Interviewer: This site on the target asks for several kinds of chemistry at once. There is a greasy patch on its strands, a helix end with exposed backbone groups, a cluster of aromatic rings, and arginines that want a negative partner. How can one small helical binder answer all of that? The target is the bacterial protein PhnB, and its sequence is: MSIKTVAHINFRGEARPALSFYQSVFGGDLVLLTHAQIYGTTDPAEADLVGWGRVVSNEGFAVMAYDAPASRAYDPGQSPFFMSVSGNDGDEITAYWDKLKVGGEVLQDLAPAGWSPLYGMLKDRFGITWVLDVQSSDAG
The starting binder, a 73-residue minibinder, is: SERRIRILIRVIRLLRKRLRERGIDADDPLVQELTGEAYDLLDNYDLSNPEAVIEEVAEILVKRVERMAASQQ

Modelled complex:
């Protein structure tokens, strides 16, 4: 029996536009349920918030997200993690990068690095930090 | 699909009810994991007869939670 791990990104109201954006960047299927649908929430301020959402692409990208309700503590932190997307196709990685950087801040330009044919770091328009890179084919 | 989503909602509500009946209050990470698992499981079923599918999928996931709890002992 194997396990799977998928990042869950917590938001406080932006999960729907964030997941839609990530689908536009990485492709794949977006599925999303609201607080009303999962929890039975009736408060109009919260009912349409995302209770569970996921983007999964055929290329192996996956991310989940939800909007934490007001009744729960929410602290996004100062940079508690990076999302990392690593592949073996430089054109594919560059295409994701060019879409992901729109509205965001490039922290390190996507360019050759000593350990990688192509490496870059950015903070996207929702404040999530991403590392994109191309694996070395000779890493063995 | 809309049908798969409607059935998913019913699965998750039944699952949460059964977990509560067993004294397990699922926290947010567990709810997120179980919802994704339920969605994927539904792809394996004929959804034209949803009542039996809802019962079966919810029970599979209850057993998974019970196995996870036992492995943390």

Designer: It divides the work between two helices. On helix 1, the binder's I5, L8 and I9 lie against the target's L33, while R13 and R16 hydrogen-bond to backbone groups around the target's Q37 and I38. On helix 2, the binder's D28 and D40 pair with the target's R72 and R54, and Q32, T35 and Y39 sit around the target's W52. All of this is computed, not measured: structures come from a prediction model, and each mutation is judged by comparing how the model rates the interfaces. Whether any of these designs binds is unknown.

Interviewer: Start with the acid at the top of helix 2. Is D28S a favourable change for binding the target?

Designer: Neutral, by the prediction, so the running best stays as it is. D28 hydrogen-bonds to the target's Y66 and forms a salt bridge with its R72. S28 only grazes the target's Y39 and R72, and the binder's Q32 loses its contact with W52. Serine is short and uncharged, so it can't replace the salt bridge. Why that loss costs nothing overall, the contacts don't explain.

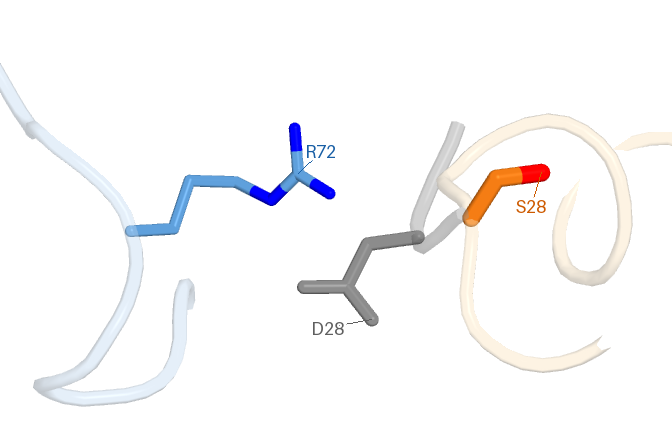
Close-up of D28S near the target's R72, with the old side chain gray, the new one orange, the target blue, and the old binder laid onto the new pose. Dashes in these pictures mark polar contacts in a single prediction; the text goes by what most predictions agree on, which may be fewer bonds.

Interviewer: Now helix 1, facing the greasy patch. State whether I9K is favourable or unfavourable for binding.

Designer: Unfavourable; it is predicted to be worse than the running best and is dropped. I9 rests on the target's L33 and Q37. With K9, the model no longer settles on a reliable placement, so there are no new contacts to read. The likely reason is that a charged lysine is a poor match for the space beside a leucine.

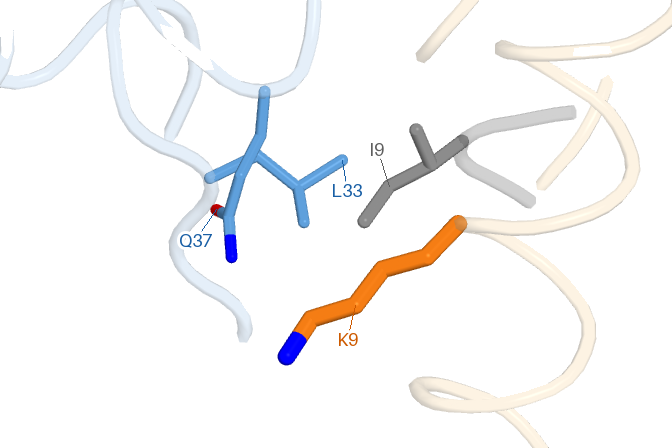
Close-up of I9K beside the target's L33 and Q37.

Interviewer: Statement: Y39W, an exchange of one aromatic for another on helix 2, would impair recognition of the target. True?

Designer: Not true; predicted recognition stays steady, and the running best is unchanged. The binder's Y39 touches the target's V31 and W52, and W39 touches the same two residues. Both side chains are large and aromatic, which probably explains why the model sees little to choose between them.

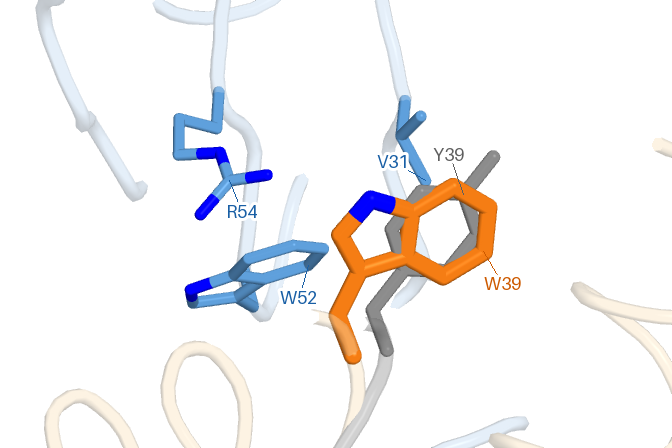
Close-up of Y39W with the target's V31, W52 and R54.

Interviewer: Next, a pair on helix 1: I12V with R13Q. If both were adopted, would they be worth keeping for binding purposes?

Designer: Not especially; predicted binding barely changes, and neither is carried forward. I12 only brushes the target's I38, whereas V12 makes a fuller contact with it. R13 hydrogen-bonds to the backbone of the target's A36 and Q37, and Q13 keeps only the Q37 bond. A small gain and a small loss may cancel, though the pair can't be separated here.

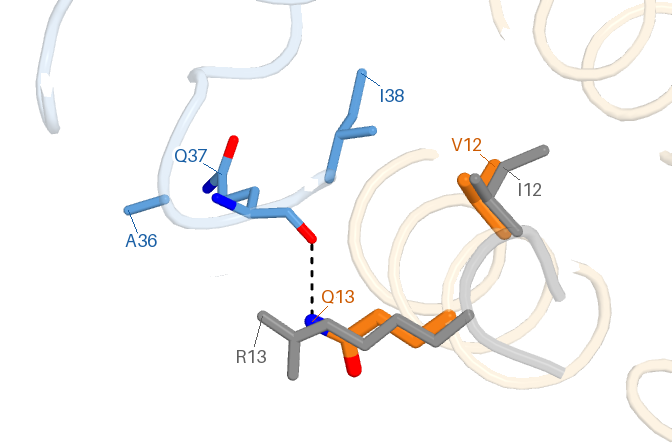
Close-up of I12V and R13Q with the target's A36, Q37 and I38.

Interviewer: Back to position 9, this time without a charge. Would swapping the running best for the I9N variant improve our hit against the target?

Designer: No, a setback; the prediction ranks it worse, and I9 stays. Its contacts with the target's L33 and Q37 give way to a pose the model can't place with confidence. Asparagine is neutral, so charge can't be the whole problem at this position. Polarity next to L33 is the simpler inference, and it covers the lysine as well.

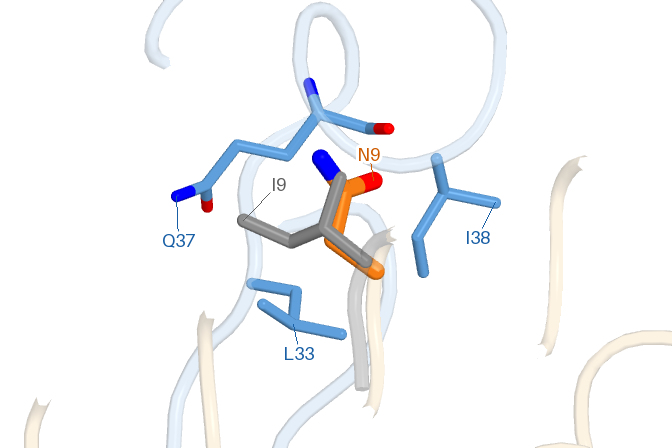
Close-up of I9N with the target's L33, Q37 and I38.

Interviewer: Take both acids of helix 2 together, D28E and D40Y. Is that a favourable change for binding?

Designer: Neither favourable nor harmful, as predicted, so the running best keeps both aspartates. E28 holds the salt bridge with the target's R72 and reaches its Y39 and P69, but gives up Y66. Y40 swaps a salt bridge with the target's R54 for a hydrogen bond. Each arginine still has a polar partner, which may be why the total holds level. The two effects remain entangled.

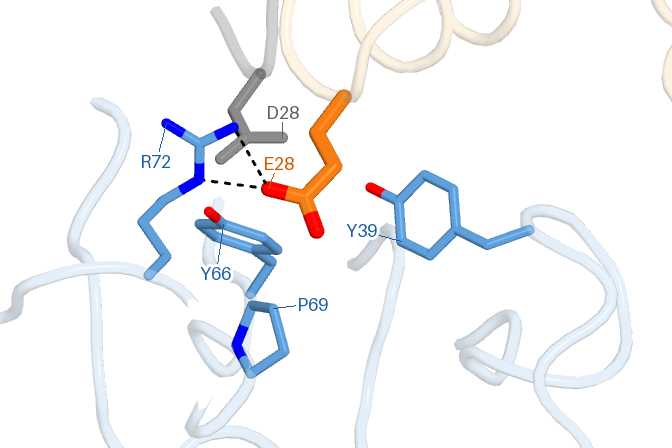
Close-up of D28E with the target's Y39, Y66, P69 and R72.

Interviewer: Now one mutation on each helix: I12P and Q32N. State whether the pair is favourable or unfavourable for binding.

Designer: Unfavourable; it is predicted to be worse, and the running best stands. Q32 is a busy residue. It touches the target's H8, W52 and Y66, its side chain hydrogen-bonds to the backbone of G51, and its own backbone bonds to W52. With the pair in place, neither residue has a dependable pose. Proline tends to disrupt a helix, so I12P is a natural suspect, but this step can't assign the blame.

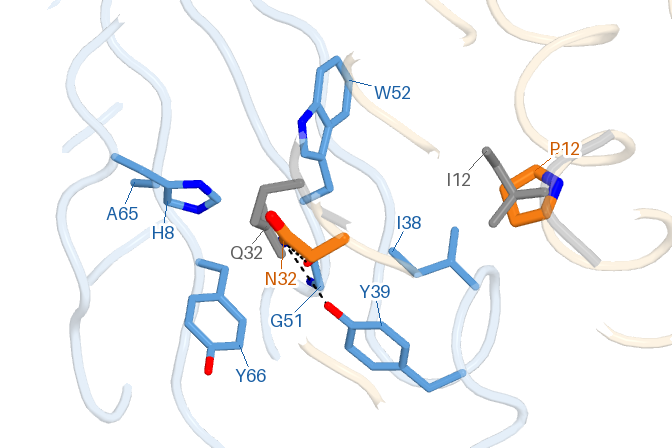
Close-up of I12P and Q32N with the target's H8, I38, Y39, G51, W52, A65 and Y66.

Interviewer: Statement: P29Y together with T35A, both on helix 2, would impair recognition of the target. True?

Designer: Not true; recognition is predicted to improve by a large margin, and both mutations join the running best. P29 makes no steady contact, while Y29 lies against the target's Y66 and R72. A35 still touches W52, as T35 does. Nearby, the binder's D27 gains a salt bridge with R72, and R16 gains a bond to the backbone of the target's Y39. Q32 loses H8 and the G51 backbone. An added aromatic ring beside Y66 and R72 is a plausible source of the gain, but the mutations arrive together, so neither earns the credit alone.

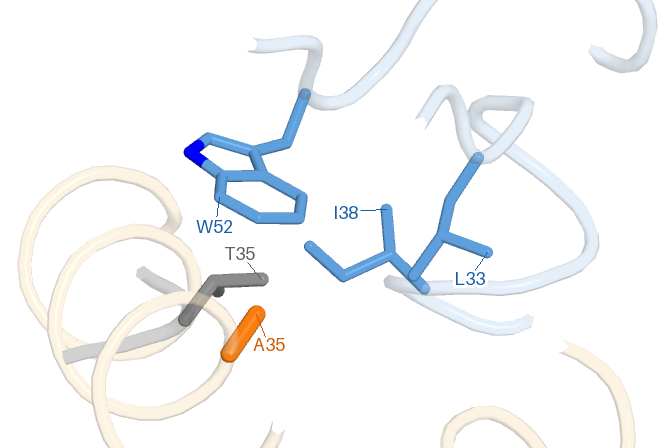
Close-up of T35A with the target's L33, I38 and W52.

Interviewer: From that new running best, with A35 in place, consider Q32K with A35Y. If adopted, would they be worth keeping?

Designer: No, predicted binding declines sharply with them, and both are rejected. K32 keeps the target's Y66 and a hydrogen bond to its Y39, picks up H8, and loses W52. Y35 touches I38 as well as W52. Elsewhere, the salt bridge between the binder's D27 and the target's R72 disappears, as does R16's bond to the Y39 backbone. A large ring in place of a small alanine may force neighbouring contacts apart, though the lysine could share the blame.

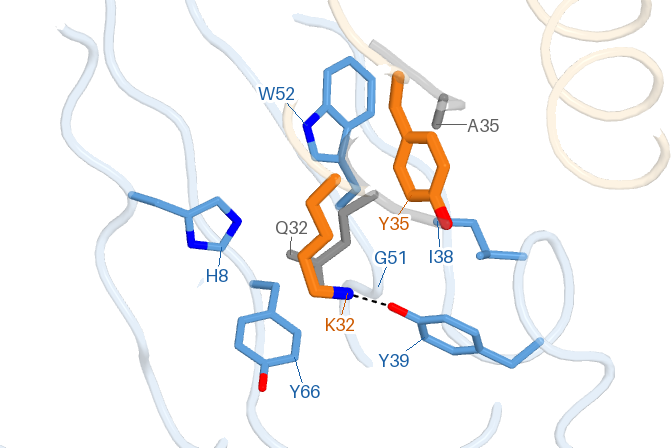
Close-up of Q32K and A35Y with the target's H8, I38, Y39, G51, W52 and Y66.

Interviewer: Then Q32N by itself. Would swapping the running best for that variant improve our hit?

Designer: No, it's a lateral change in the predictions, and Q32 stays. Q32 hydrogen-bonds to the target's Y39 and touches W52 and Y66. N32 turns to H8 instead, and also hydrogen-bonds to the G51 backbone. Both side chains carry an amide, so one set of polar contacts may simply replace another. This also makes I12P the likelier culprit in the earlier failed pair, although the rest of the binder has changed since then.

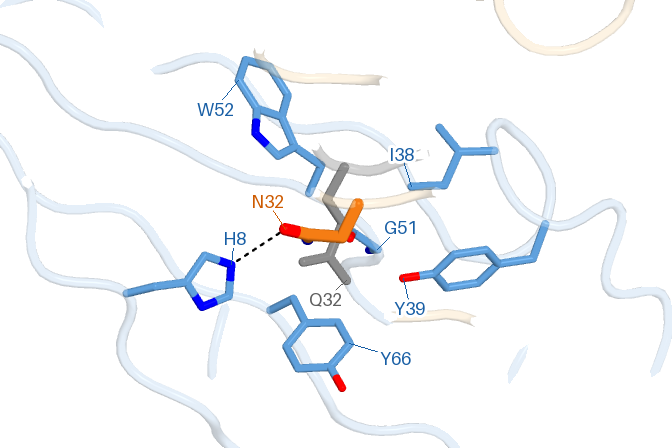
Close-up of Q32N with the target's H8, I38, Y39, G51, W52 and Y66.

Interviewer: On helix 1 again, is L8Y a favourable change for binding the target?

Designer: Unfavourable, and by a wide margin in the prediction; L8 is kept. It sits on the target's L33, and Y8 leaves the model without a trustworthy pose. Tyrosine is bulkier than leucine and carries a polar hydroxyl, so it probably fits poorly where a compact greasy side chain meets another.

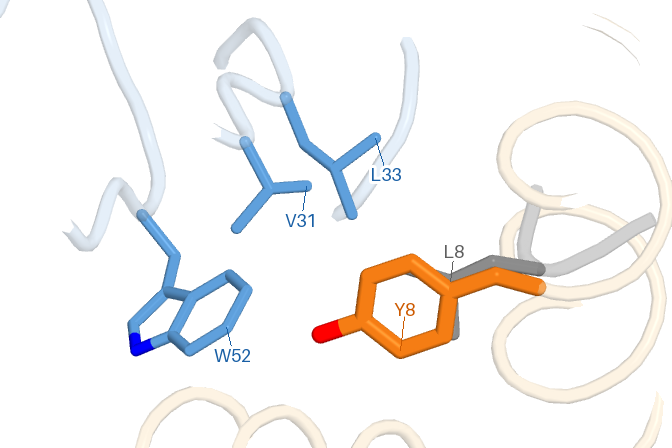
Close-up of L8Y with the target's V31, L33 and W52.

Interviewer: State whether I9Q combined with V31I, one on each helix, is favourable or unfavourable.

Designer: Unfavourable; the predicted result is worse, and neither is adopted. The direct contacts look untouched: Q9 still meets the target's L33 and Q37, and I31 still meets its I38 and Y39, as V31 does. The losses lie elsewhere, in the salt bridge from the binder's D27 to R72 and the hydrogen bond from D28 to Y66. A polar glutamine against L33 fits the earlier pattern at position 9, but V31I can't be cleared.

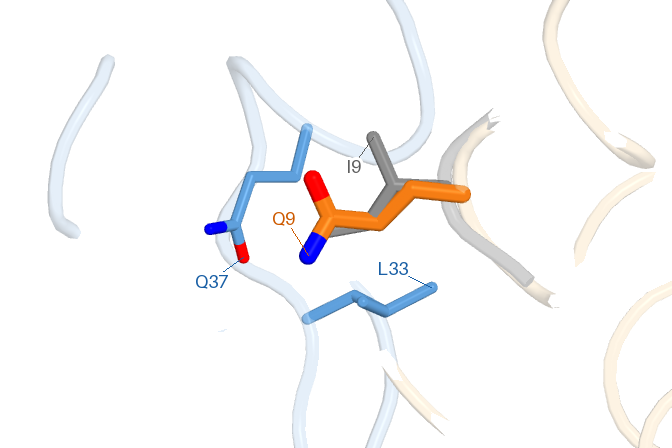
Close-up of I9Q with the target's L33 and Q37.

Interviewer: Statement: Q32I with D40Y, both on helix 2, would impair recognition of the target. True?

Designer: True, recognition is predicted to be impaired, and the running best holds. I32 touches the target's H8, W52 and Y66, and its backbone bonds to W52, but the side-chain hydrogen bond to the target's Y39 is gone. Y40 merely skims R54, where D40 has a salt bridge. Greasy contact apparently doesn't make up for the lost polar links. Which mutation matters more is open.

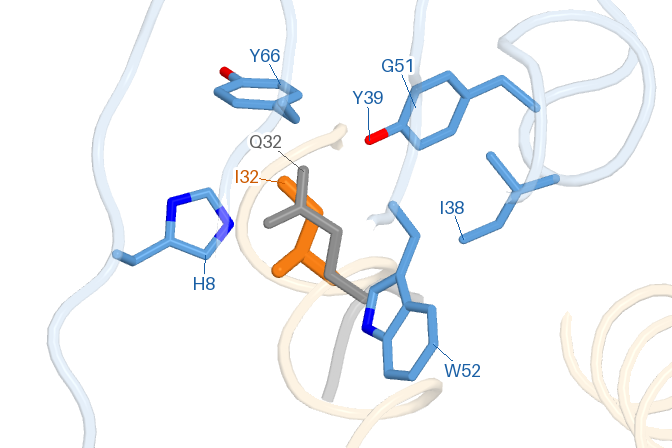
Close-up of Q32I with the target's H8, I38, Y39, G51, W52 and Y66.

Interviewer: If R13N were adopted on helix 1, would it be worth keeping for binding purposes?

Designer: Yes, predicted binding improves with it, and N13 enters the running best. In this background R13 hardly meets the target's Q37, whereas N13 hydrogen-bonds to that residue's backbone. The binder's R16 also gains contact with I38, and Q32 with H8. A short polar side chain may suit this spot better than a long, charged one.

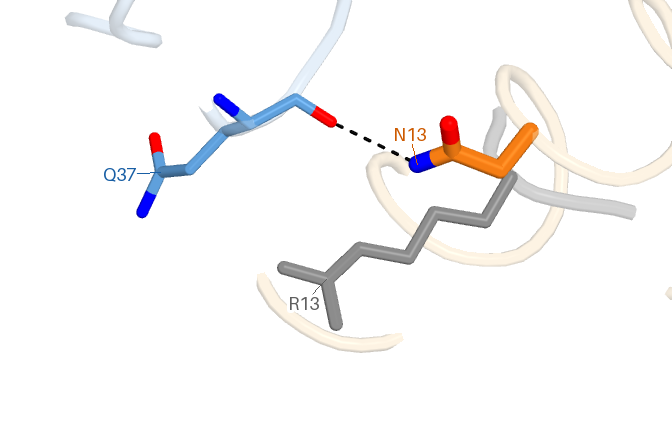
Close-up of R13N with the target's Q37.

Interviewer: With N13 in place, return to Q32N. Would swapping the running best for it improve our hit?

Designer: No, another sideways move as predicted, so Q32 remains. N32 keeps its contact and hydrogen bond with the target's H8 and gains one to the G51 backbone, but gives up Y39, W52 and Y66. The binder's Y29 also gains a hydrogen bond to R72. As before, the shorter amide seems to trade contacts rather than add to them.

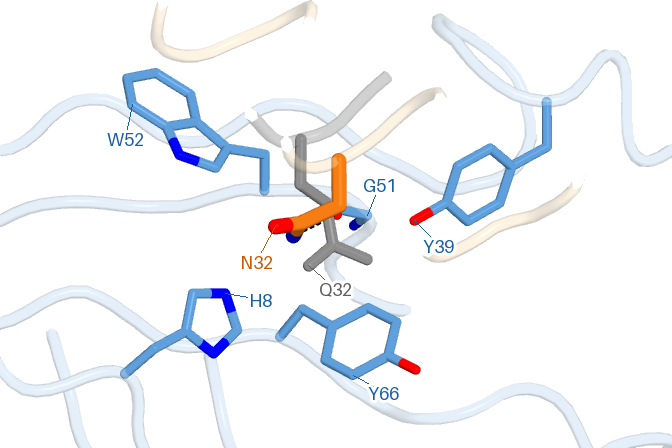
Close-up of Q32N, in the background carrying N13, with the target's H8, Y39, G51, W52 and Y66.

Interviewer: What about a residue away from the target: is L15A, on helix 1, a favourable change for binding?

Designer: Favourable; it is predicted to be better, and A15 is carried forward. Neither L15 nor A15 has a steady contact with the target, and no other contact is seen to change. The interface therefore doesn't explain the gain. An indirect effect within the binder is possible, but nothing here shows one.

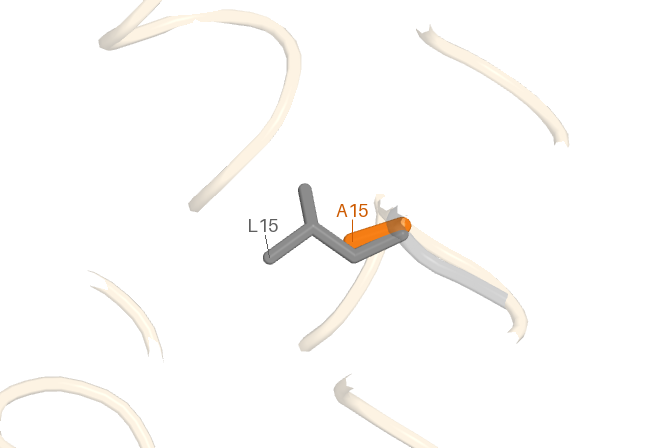
Close-up of L15A, with no target residue close enough to be drawn.

Interviewer: State whether N13H, replacing the asparagine now at position 13, is favourable or unfavourable for binding.

Designer: Unfavourable; the prediction ranks it worse, and N13 stays. H13 keeps the hydrogen bond to the backbone of the target's Q37, so that bond alone can't account for N13's advantage. What disappears is R16's contact with I38. Histidine's bulkier ring may disturb its surroundings.

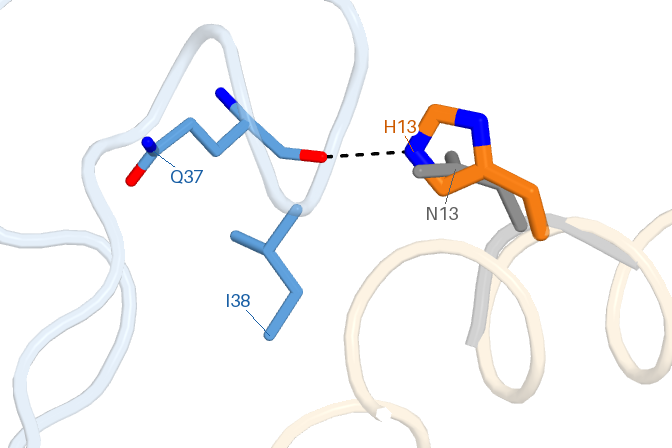
Close-up of N13H with the target's Q37 and I38.

Interviewer: Statement: I9R on helix 1 with D40V on helix 2 would impair recognition of the target. True?

Designer: True, and the predicted loss is large, so both are turned down. R9 keeps the target's Q37 but leaves L33. V40 has no steady contact, which ends the salt bridge with R54. The pair puts a charge where the target is greasy and removes one where the target is charged. Their shares of the damage can't be told apart.

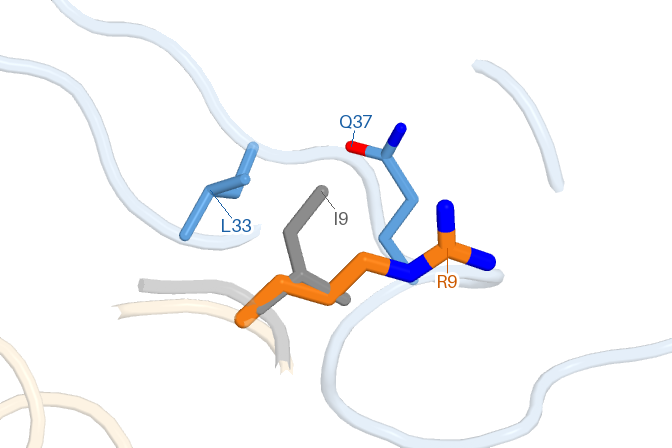
Close-up of I9R with the target's L33 and Q37.

Interviewer: And D28F with A35V, both on helix 2: if adopted, would they be worth keeping?

Designer: No, predicted binding falls far below the running best, and D28 and A35 stay. F28 touches the target's Y39, Y66, P69 and R72, but it can't keep D28's salt bridge with R72 or its hydrogen bond to Y66. V35 adds I38 to W52. The binder's D27 loses its own salt bridge with R72, leaving that arginine without an acidic partner. That may matter, although D28S alone was neutral in the starting design, so the cause isn't settled.

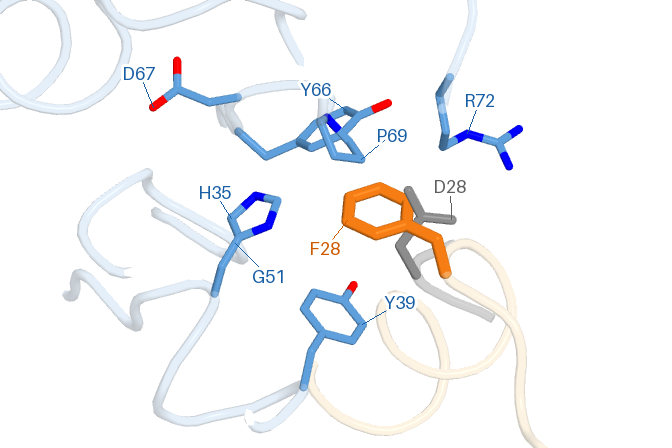
Close-up of D28F with the target's H35, Y39, G51, Y66, D67, P69 and R72.

Interviewer: Which design stands as the overall best, then?

Designer: The one carrying R13N, L15A, P29Y and T35A, predicted to be far better than the start: SERRIRILIRVINLARKRLRERGIDADDYLVQELAGEAYDLLDNYDLSNPEAVIEEVAEILVKRVERMAASQQ

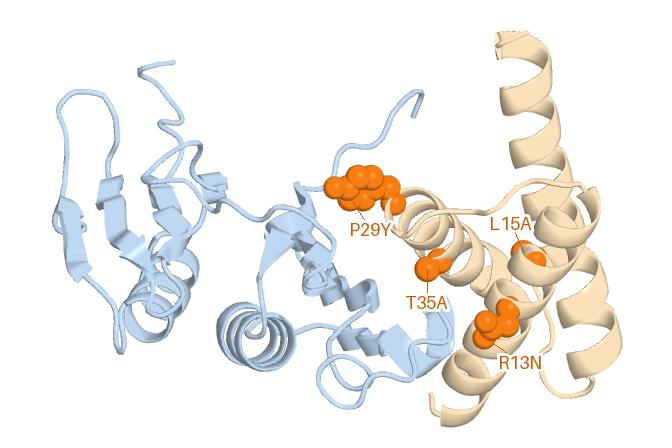
The whole final complex, target pale blue and binder pale orange, with the side chains that differ from the start as orange spheres.

Interviewer: What does this target want from a binder?

Designer: On helix 1, the predictions favor greasy side chains at 5, 8 and 9 against the target's V31 and L33. Position 9 is the clearest case: lysine and asparagine each lose alone, and glutamine and arginine lose in company. Tyrosine at 8 is also to be avoided, and proline at 12 is suspect. Position 13 favors a short polar residue, with asparagine ahead of arginine and histidine. R16 hydrogen-bonds to the backbone of I38 and Y39, but no substitute for it is tested.

On helix 2, acids at 27, 28 and 40 suit the target's R72 and R54. Position 28 tolerates serine, at least in the starting design, and the losses at 40 come only in pairs. Tyrosine at 29 and alanine at 35 look favorable together, and the larger residues tried at 35 fail, though never alone. Position 32 accepts either glutamine or asparagine, while lysine and isoleucine there appear only in losing pairs. Position 39 wants a large aromatic, tyrosine or tryptophan. Alanine at 15 is favored too, for reasons the contacts don't reveal. In short, the predictions favor grease against the strands, small polar groups at the helix end and acids near the arginines, and they warn against polar side chains on the leucine patch.